The binder covered a patch of helices, short strands and loops on an HTH hxlR-type domain-containing protein from Prevotellaceae, a surface where small nonpolar side chains lay among charged ones. Nothing was assayed: all structures and effects on binding are a model's predictions.

Target sequence: MVTDPLFPDCPVRNVLARLCGPNTLWVIHLLNERQAMTQDELEQEMKGTKRSEVSAAITVLKADNIIVSCRNTYRLSALGASIVPYIKGLVRWCEQQVSPDSFQK

Starting antibody Fv: VH: QVQLVQSGAEVKKPGASVKVSCKAFGYIFTLGLYHWVRQAPGQGLEWVGWIQPALGQTKYAQKFQGRVTMTRDTSISTAYMELSRLRSDDTAVYYCARPYVTYSGTITTVWGQGTMVTVSS VL: DIQMTQSPSSVSASVGDRVTIACRASQDIDDDLNWYQQRPGKAPQLLIYAASNLASGVPSRFSGSGSGTDFTLTINSLQPEDFATYYCQQDDDDTYTFGGGTKLEIK

Folding the sequences together gives this model.
């Protein structure tokens, strides 16, 4: 159920703020592409991001059950995988607005 | 204010079943795992299993496989744990618990108040 | 199943002491280790998540360290409210097993 996004305690707003962060989205993207990665592999791909920031993103995504861990690897959960089409839809919408042959932003 | 509110204490005879409820307030019910953890008097914490409310997926500790069923009702934001063929050594406080991400991005775990289940002849 | 072994099972200490509690996993669990405190008659409370991160509202005298299979909870300058039972718990696989607990008692 959707609640009013104008209030700080709104469940929808709080979830979007966590999942749409640069580090959390980056982890979701990498795991969608690579299926399974260790924290060291995530750190190697996430250039310029401190180990503590990668760890924080992993922790948040695990707490929401967007990712799961197994044998030192992380992967998207079934719930996490279900979010991917919506993320891709938003990306595609954004790309349509920023085309090299389209309007200035 | 995020909280988990559990159903009240139960007294059961051996062989019966018990169903404990855990209602979530102030959070998206279908995000995250709802764990059930029990604690017999004077004993440590024992993980019983989890349910993922969005998909209805469950995982149970091997010790409880075949006797426990976890379900949920997303329309009332409530998780359930049912334990069957009760024995006296199932006497314990049963907690539900889930991770919660604070506004600052740090973690806590929200615990229900616990439900005492007493199994006696 | 990943098994979690805590040591010691109990410890006696005085206010102001430094206490160290150990937890060992039966396999490499990376940083996926949490510490809980349980005071008598109360539900557990999260102290440390992901091996070394303080949970919301936890005093800085608590710290966690370790990675892989060996983890440590340290309490610096023990306070009267710290006399409780402490549990480690792994969340590296889909079974969320607890250690056996360490009871911290007043000396």
């Amino acid at each position: 159920m959707v609640t009013d996004p104008l209030f700080p305690d709104c469940p929808v707003r709080n979830v979007l703020a966590r999942l749409c962060g640069p580090n959390t989205l980056w982890v979701i993207h990498l795991l969608n592409e690579r299926q399974a990665m260790t924290q060291d592999e995530l750190e190697q791909e996430m250039k310029g991001t401190k180990r503590s920031e990668v760890s924080a993103a992993i922790t948040v995504l695990k707490a929401d059950n967007i990712i799961v861990s197994c044998r030192n690897t992380y992967r998207l959960s079934a719930l996490g995988a279900s979010i991917v089409p919506y993320i891709k839809g938003l990306v595609r919408w954004c790309e349509q607005q920023v085309s090299p042959d389209s309007f200035q932003k | 204010q995020v909280q988990l509110v559990q159903s009240g204490a139960e007294v059961k005879k051996p062989g019966a079943s018990v169903k404990v409820s855990c209602k979530a307030f102030g959070y998206i019910f279908t995000l995250g795992l709802y764990h059930w953890v029990r604690q017999a008097p004077g004993q440590g914490l024992e993980w019983v299993g989890w349910i993922q409310p969005a998909l209805g997926q469950t995982k149970y500790a091997q010790k409880f496989q075949g006797r426990v069923t976890m379900t949920r009702d997303t329309s009332i934001s409530t998780a359930y744990m049912e334990l069957s063929r009760l024995r006296s050594d199932d006497t314990a406080v049963y907690y539900c618990a889930r991770p919660y991400v604070t506004y600052s991005g740090t973690i806590t775990t929200v615990w229900g108040q616990g439900t005492m289940v007493t199994v006696s002849s | 199943d990943i098994q979690m072994t805590q040591s010691p099972s109990s410890v006696s200490a005085s206010v102001g002491d430094r206490v160290t509690i150990a937890c060992r996993a039966s396999q490499d669990i990376d940083d996926d280790l949490n510490w809980y405190q349980q005071r008598p008659g109360k539900a557990p409370q999260l102290l440390i998540y992901a091996a070394s991160n303080l949970a919301s509202g936890v005093p800085s005298r608590f710290s966690g360290s370790g990675s892989g299979t060996d983890f440590t909870l340290t309490i610096n300058s023990l306070q009267p409210e710290d006399f409780a039972t402490y549990y480690c718990q792994q969340d590296d696989d889909d079974t969320y097993t607890f250690g056996g607990g360490t009871k911290l008692e007043i000396k």

Binder residues are marked HC (heavy chain) or LC (light chain), and unmarked residues belong to the target. Numbering is sequential along each chain. The baseline is the best design at each point.

## Variant 1: HC 52 and LC 32

HC glutamine 52 to valine was paired with LC aspartate 32 to leucine. The CDR-H2 glutamine had grazed Asn65 and Leu79, while the CDR-L1 aspartate had salt-bridged Lys62 and hydrogen-bonded to Tyr74. With both mutations, the modelled complex seemed far more loosely bound. No reliable pose emerged. Losing the charge beside Lys62 was a plausible cause, though neither mutation was tested alone.

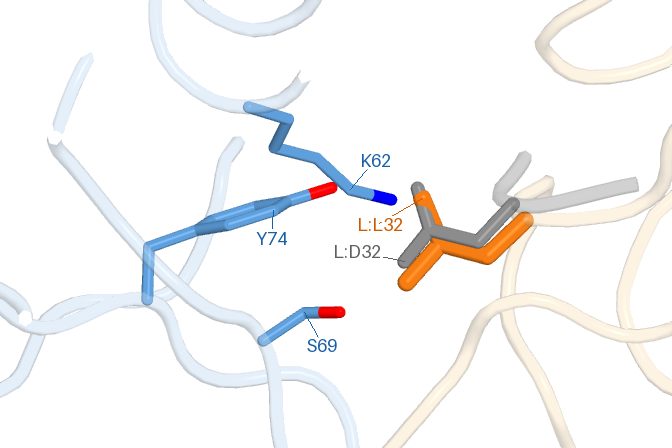
LC aspartate 32 to leucine, overlaid on the baseline pose near Lys62, Ser69 and Tyr74, with the old side chain gray, the new orange and target residues blue. These views use one predicted model apiece and draw its polar contacts as dashes; the text counts only contacts that most of the models share.

## Variant 2: HC 99

HC proline 99 to histidine changed a CDR-H3 residue that rested on Ala63. According to the prediction, this variant bound far worse than the baseline. It could not be placed with confidence; perhaps the larger, polar ring fitted poorly against alanine.

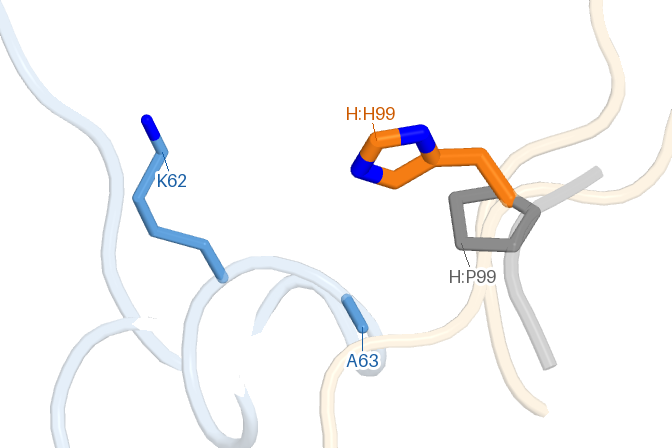
HC proline 99 to histidine, overlaid on the baseline pose near Lys62 and Ala63.

## Variant 3: HC 27 and 33

In CDR-H1, HC tyrosine 27 to glutamine accompanied HC leucine 33 to serine. The tyrosine had hydrogen-bonded to Arg18 and Asp64, and the leucine had lain against Asn65. Per the model, the pair probably lowered affinity. The pose was uncertain, and either mutation could have been responsible.

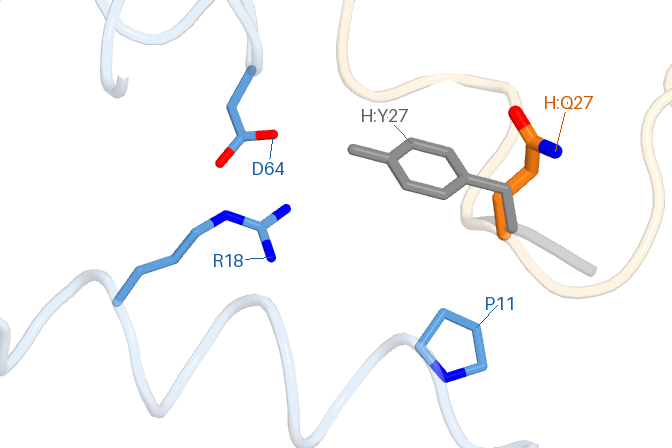
HC tyrosine 27 to glutamine, with Pro11, Arg18 and Asp64.

## Variant 4: HC 27

HC tyrosine 27 to glutamine alone replaced the same partner of Arg18 and Asp64. With this mutation, the predicted complex seemed about as tightly bound. The glutamine only brushed Met1, while HC Tyr103 gained contact with Asp4 and Pro5. This suggested that the serine had caused the previous loss.

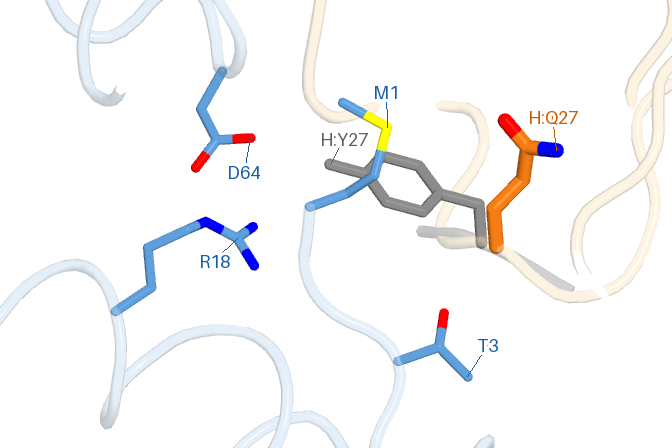
HC tyrosine 27 to glutamine, with Met1, Thr3, Arg18 and Asp64.

## Variant 5: HC 30 and LC 31

HC threonine 30 to valine came with LC aspartate 31 to glycine. The threonine had skimmed Leu79, and the aspartate had salt-bridged Arg51. The variant was predicted to bind worse than the baseline. Without a dependable pose, the cause remained unclear.

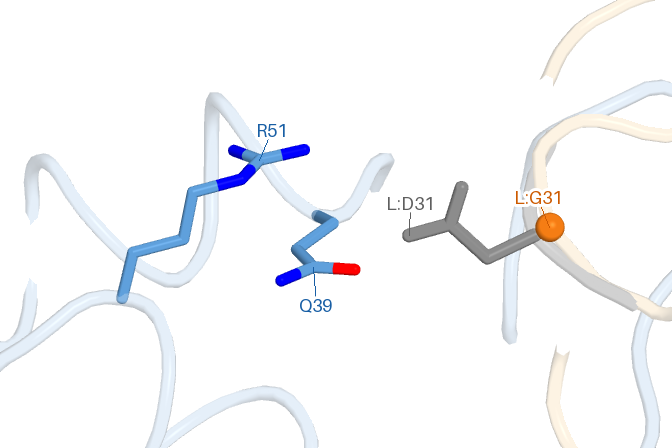
LC aspartate 31 to glycine, with Gln39 and Arg51.

## Variant 6: HC 28 and 31

HC isoleucine 28 to methionine joined HC leucine 31 to methionine. Both original residues had touched Val15, with the isoleucine also reaching Pro11 and the leucine Asp64. Per the model, affinity probably fell. The geometry was unresolved, but branched side chains may have fitted these helices better than long, flexible ones.

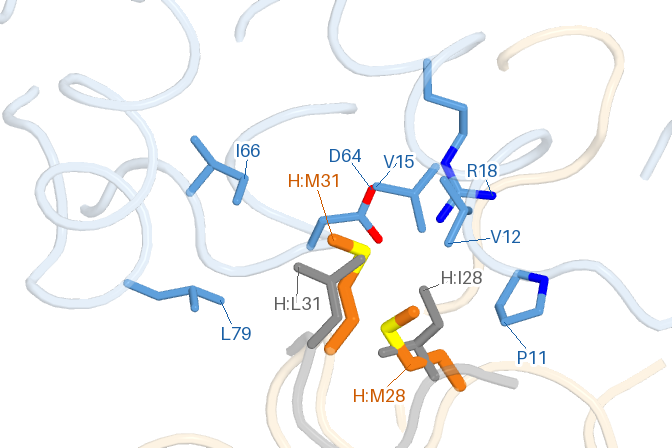
HC isoleucine 28 and leucine 31 to methionine, with Pro11, Val15 and Asp64.

## Variant 7: LC 31

LC aspartate 31 to tyrosine replaced the acid paired with Arg51. With tyrosine there, the computed complex seemed more loosely bound. No clear pose resulted, so lost charge, added bulk and an altered CDR-L1 shape all remained possible reasons.

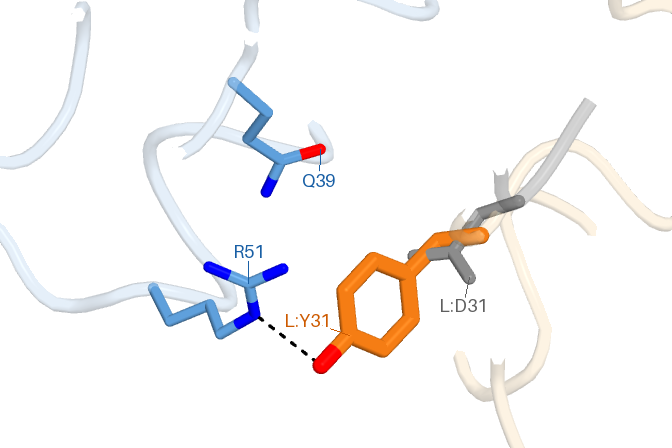
LC aspartate 31 to tyrosine, with Gln39 and Arg51.

## Variant 8: HC 99

HC proline 99 to isoleucine revisited the Ala63 contact. According to the prediction, this variant bound much like the baseline, which stayed. Isoleucine still met Ala63, suggesting that an aliphatic side chain sufficed where histidine had not. New packing on Leu79 and Cys70 may have offset lost LC bonds, including the Arg51 salt bridge.

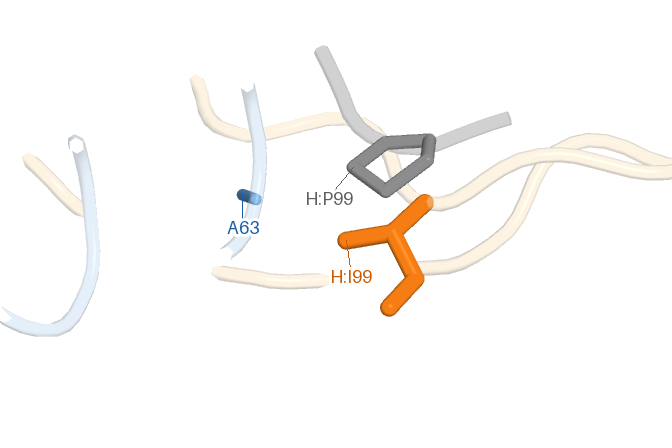
HC proline 99 to isoleucine, with Ala63.

## Variant 9: HC 101

HC valine 101 to leucine lengthened a CDR-H3 side chain lying against Arg18 and Val60. Per the model, this probably reduced affinity. The binder's placement was doubtful; space there may have been too tight for another carbon.

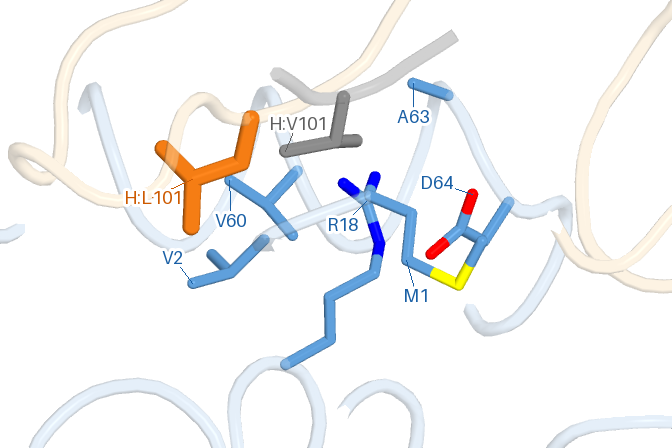
HC valine 101 to leucine, with Arg18, Val60 and Ala63.

## Variant 10: HC 33 and LC 91

HC leucine 33 to proline was combined with LC aspartate 91 to glutamate. The leucine had contacted Asn65. The CDR-L3 aspartate had salt-bridged Lys62, with backbone hydrogen bonds to Lys62 and Ser69. With both changes, the modelled complex seemed more loosely bound. It had no trustworthy pose. Proline might have distorted CDR-H1, or glutamate's length might have misplaced the charge.

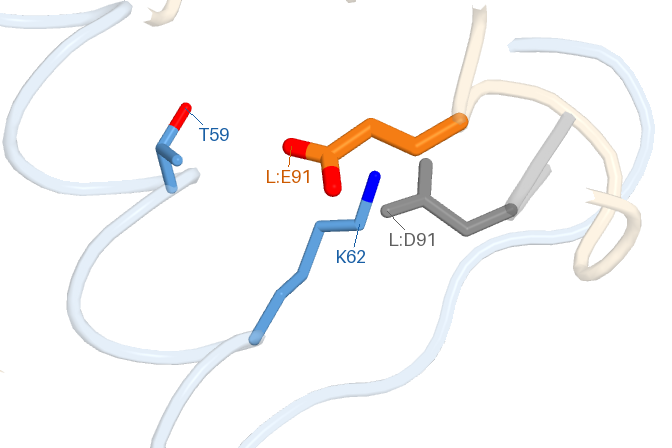
LC aspartate 91 to glutamate, with Thr59 and Lys62.

## Variant 11: HC 30

HC threonine 30 to glycine trimmed a residue that scarcely reached Leu79. The variant was predicted to bind better and became the baseline. Glycine remained at the edge of Leu79, HC Val101 gained contact with Val2, and the Arg51 salt bridge disappeared. These contacts did not clearly explain the gain; glycine may have allowed a more favorable backbone turn.

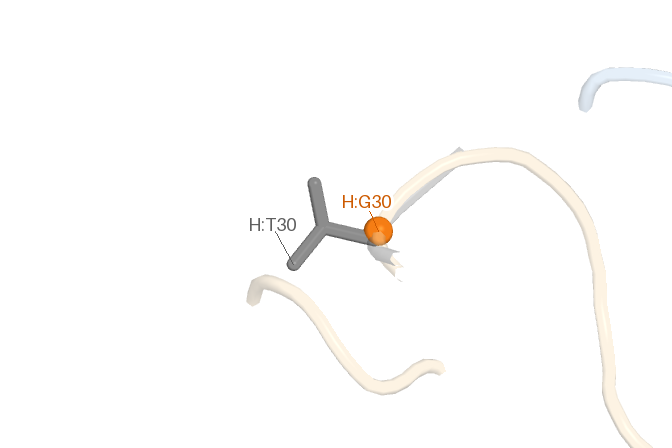
HC threonine 30 to glycine, with no target residue close enough to draw.

## Variant 12: HC 27 and 107

HC tyrosine 27 to phenylalanine accompanied HC isoleucine 107 to leucine. In this baseline, the tyrosine had rested on Met1 and the CDR-H3 isoleucine on Thr59. Per the model, the pair probably boosted affinity, and both were carried forward. Phenylalanine made no lasting target contact and leucine only grazed Thr59 and Ala63, but HC Arg98 gained a salt bridge to Asp64 and HC Val101 traded Val2 for Thr59. The benefit looked indirect and could not be assigned to either mutation.

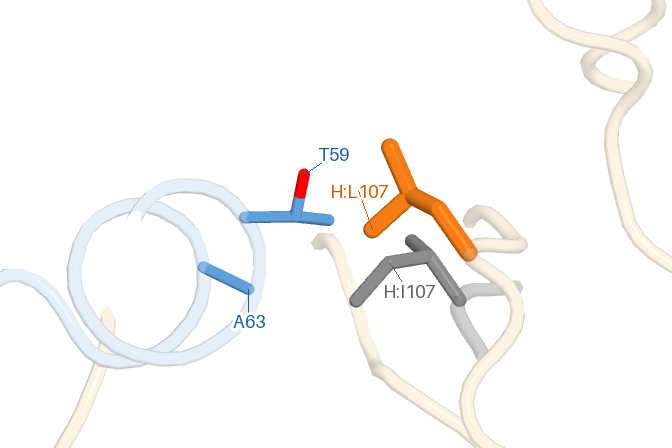
HC isoleucine 107 to leucine, with Thr59 and Ala63.

## Variant 13: HC 31

HC leucine 31 to aspartate changed a residue lying against Asp64. With this mutation, the predicted complex seemed much more loosely bound. No convincing pose was found, but repulsion between neighboring carboxylates was a likely reason.

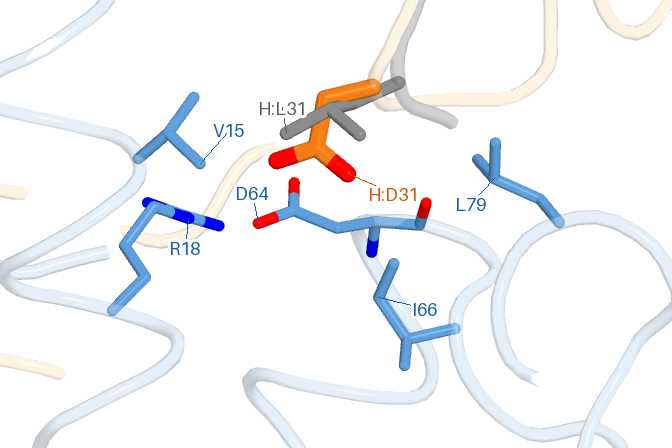
HC leucine 31 to aspartate, overlaid on the baseline pose near Val15, Arg18 and Asp64.

## Variant 14: HC 30

HC glycine 30 to serine added a side chain where glycine had lightly touched Leu79. According to the prediction, the variant bound worse than the baseline. Serine held no steady contact, the pose shifted, and Asp64 lost both its packing with HC Leu31 and its backbone hydrogen bond with HC Gly32. The loop again appeared to prefer glycine's conformational freedom.

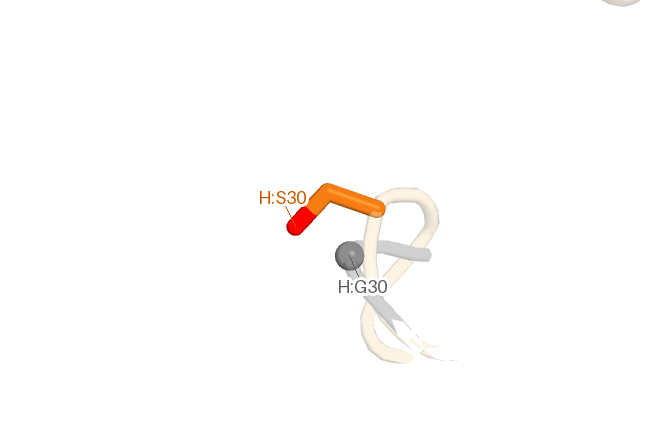
HC glycine 30 to serine, with no target residue close enough to draw.

## Variant 15: HC 100 and 107

HC tyrosine 100 to arginine was paired with HC leucine 107 to tryptophan. The tyrosine had brushed Met1, and the leucine Thr59 and Ala63. Per the model, affinity probably dropped. Arginine skimmed Ala63 and tryptophan settled against Lys62 and Ala63, while HC Pro99 lost Ala63 and LC Tyr49 lost Thr59. The new side chains may have displaced their neighbors.

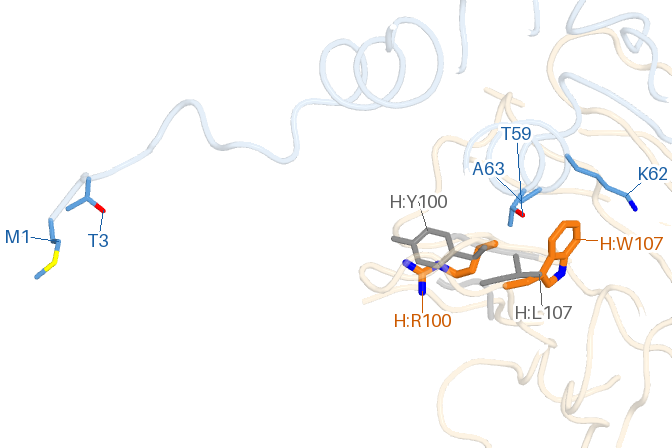
HC tyrosine 100 to arginine and HC leucine 107 to tryptophan, with Met1, Thr59, Lys62 and Ala63.

## Variant 16: HC 102

HC threonine 102 to valine altered a CDR-H3 residue in marginal contact with Met1. With valine, the computed complex seemed about as tightly bound, and the baseline was unchanged. Valine found no consistent partner, suggesting that this side chain contributed little.

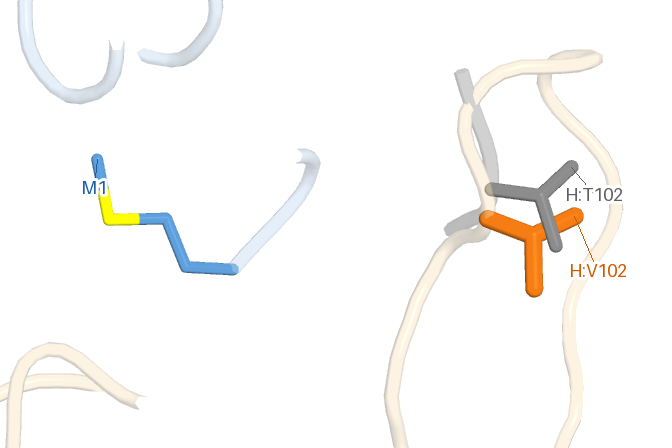
HC threonine 102 to valine, with Met1.

## Variant 17: HC 33

HC leucine 33 to serine, now alone, replaced the side chain resting on Asn65. The variant was predicted to bind far worse than the baseline. Serine only grazed Ala63 and Asn65. Although HC Gln52 moved against Asn65, it apparently could not replace leucine's nonpolar bulk.

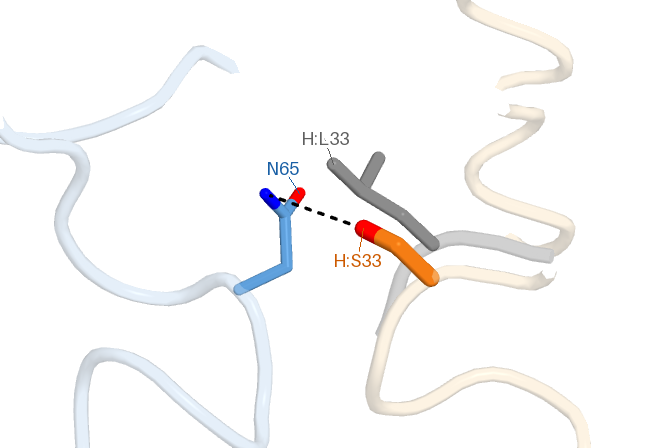
HC leucine 33 to serine, with Asn65.

## Variant 18: HC 98

HC arginine 98 to lysine changed the CDR-H3 residue salt-bridged to Asp64. Per the model, this probably raised affinity, and it was kept. Lysine had no persistent target contact, while LC Asp94 gained a hydrogen bond to Asn65. The salt bridge appeared dispensable, but the contacts did not fully explain the improvement.

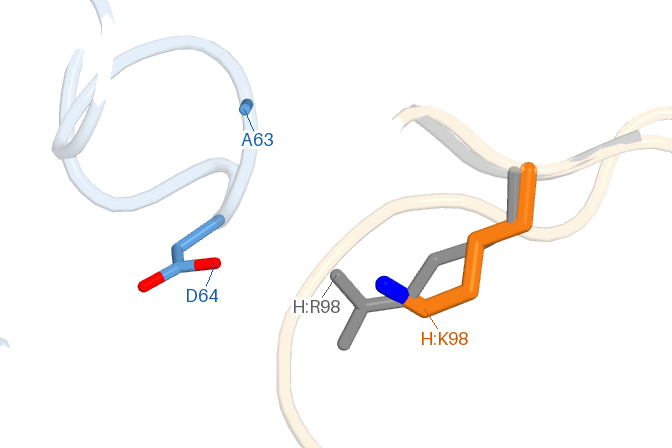
HC arginine 98 to lysine, with Ala63 and Asp64.

## The resulting design

Variant 18 was best overall, carrying HC Phe27, Gly30, Lys98 and Leu107 with the LC unchanged. It was predicted to bind far better than the start, with moderate confidence in the interface.

Final sequence: VH: QVQLVQSGAEVKKPGASVKVSCKAFGFIFGLGLYHWVRQAPGQGLEWVGWIQPALGQTKYAQKFQGRVTMTRDTSISTAYMELSRLRSDDTAVYYCAKPYVTYSGTLTTVWGQGTMVTVSS VL: DIQMTQSPSSVSASVGDRVTIACRASQDIDDDLNWYQQRPGKAPQLLIYAASNLASGVPSRFSGSGSGTDFTLTINSLQPEDFATYYCQQDDDDTYTFGGGTKLEIK

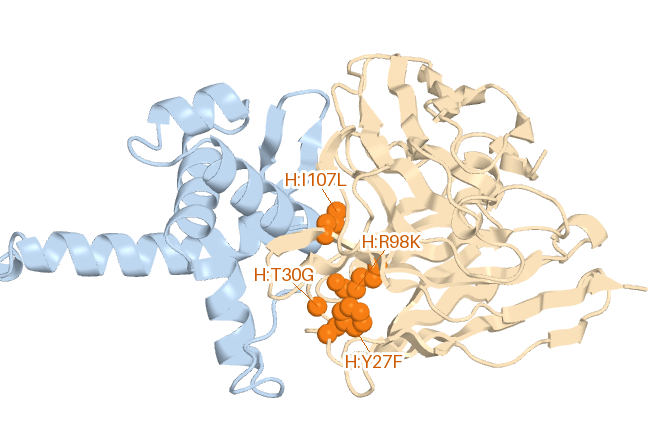
The final complex, with the target pale blue, the binder pale orange and side chains differing from the start as orange spheres.

## What this target wants

In CDR-H1, the predictions favored branched nonpolar side chains: HC Ile28 against Met1, Asn14 and Val15, HC Leu31 against Asp64, and HC Leu33 against Asn65, with the firmest evidence for the leucines. They also favored glycine at HC 30, near the backbone bond between HC Gly32 and Asp64. CDR-H3 suited compact aliphatic residues: proline or isoleucine at HC 99 over Ala63, and valine at HC 101 against Val2, Thr59 and Val60. The retained mutations made little direct contact and probably helped by positioning their neighbors.

The LC supplied acids, with LC Asp32 and LC Asp91 pairing with Lys62 and LC Asp93 with Arg75, although none was tested alone. The predictions weighed most heavily against aspartate at HC 31, serine at HC 33, histidine at HC 99, and the combination of nonpolar residues at HC 52 and LC 32. They also disfavored leucine at HC 101 and tyrosine at LC 31.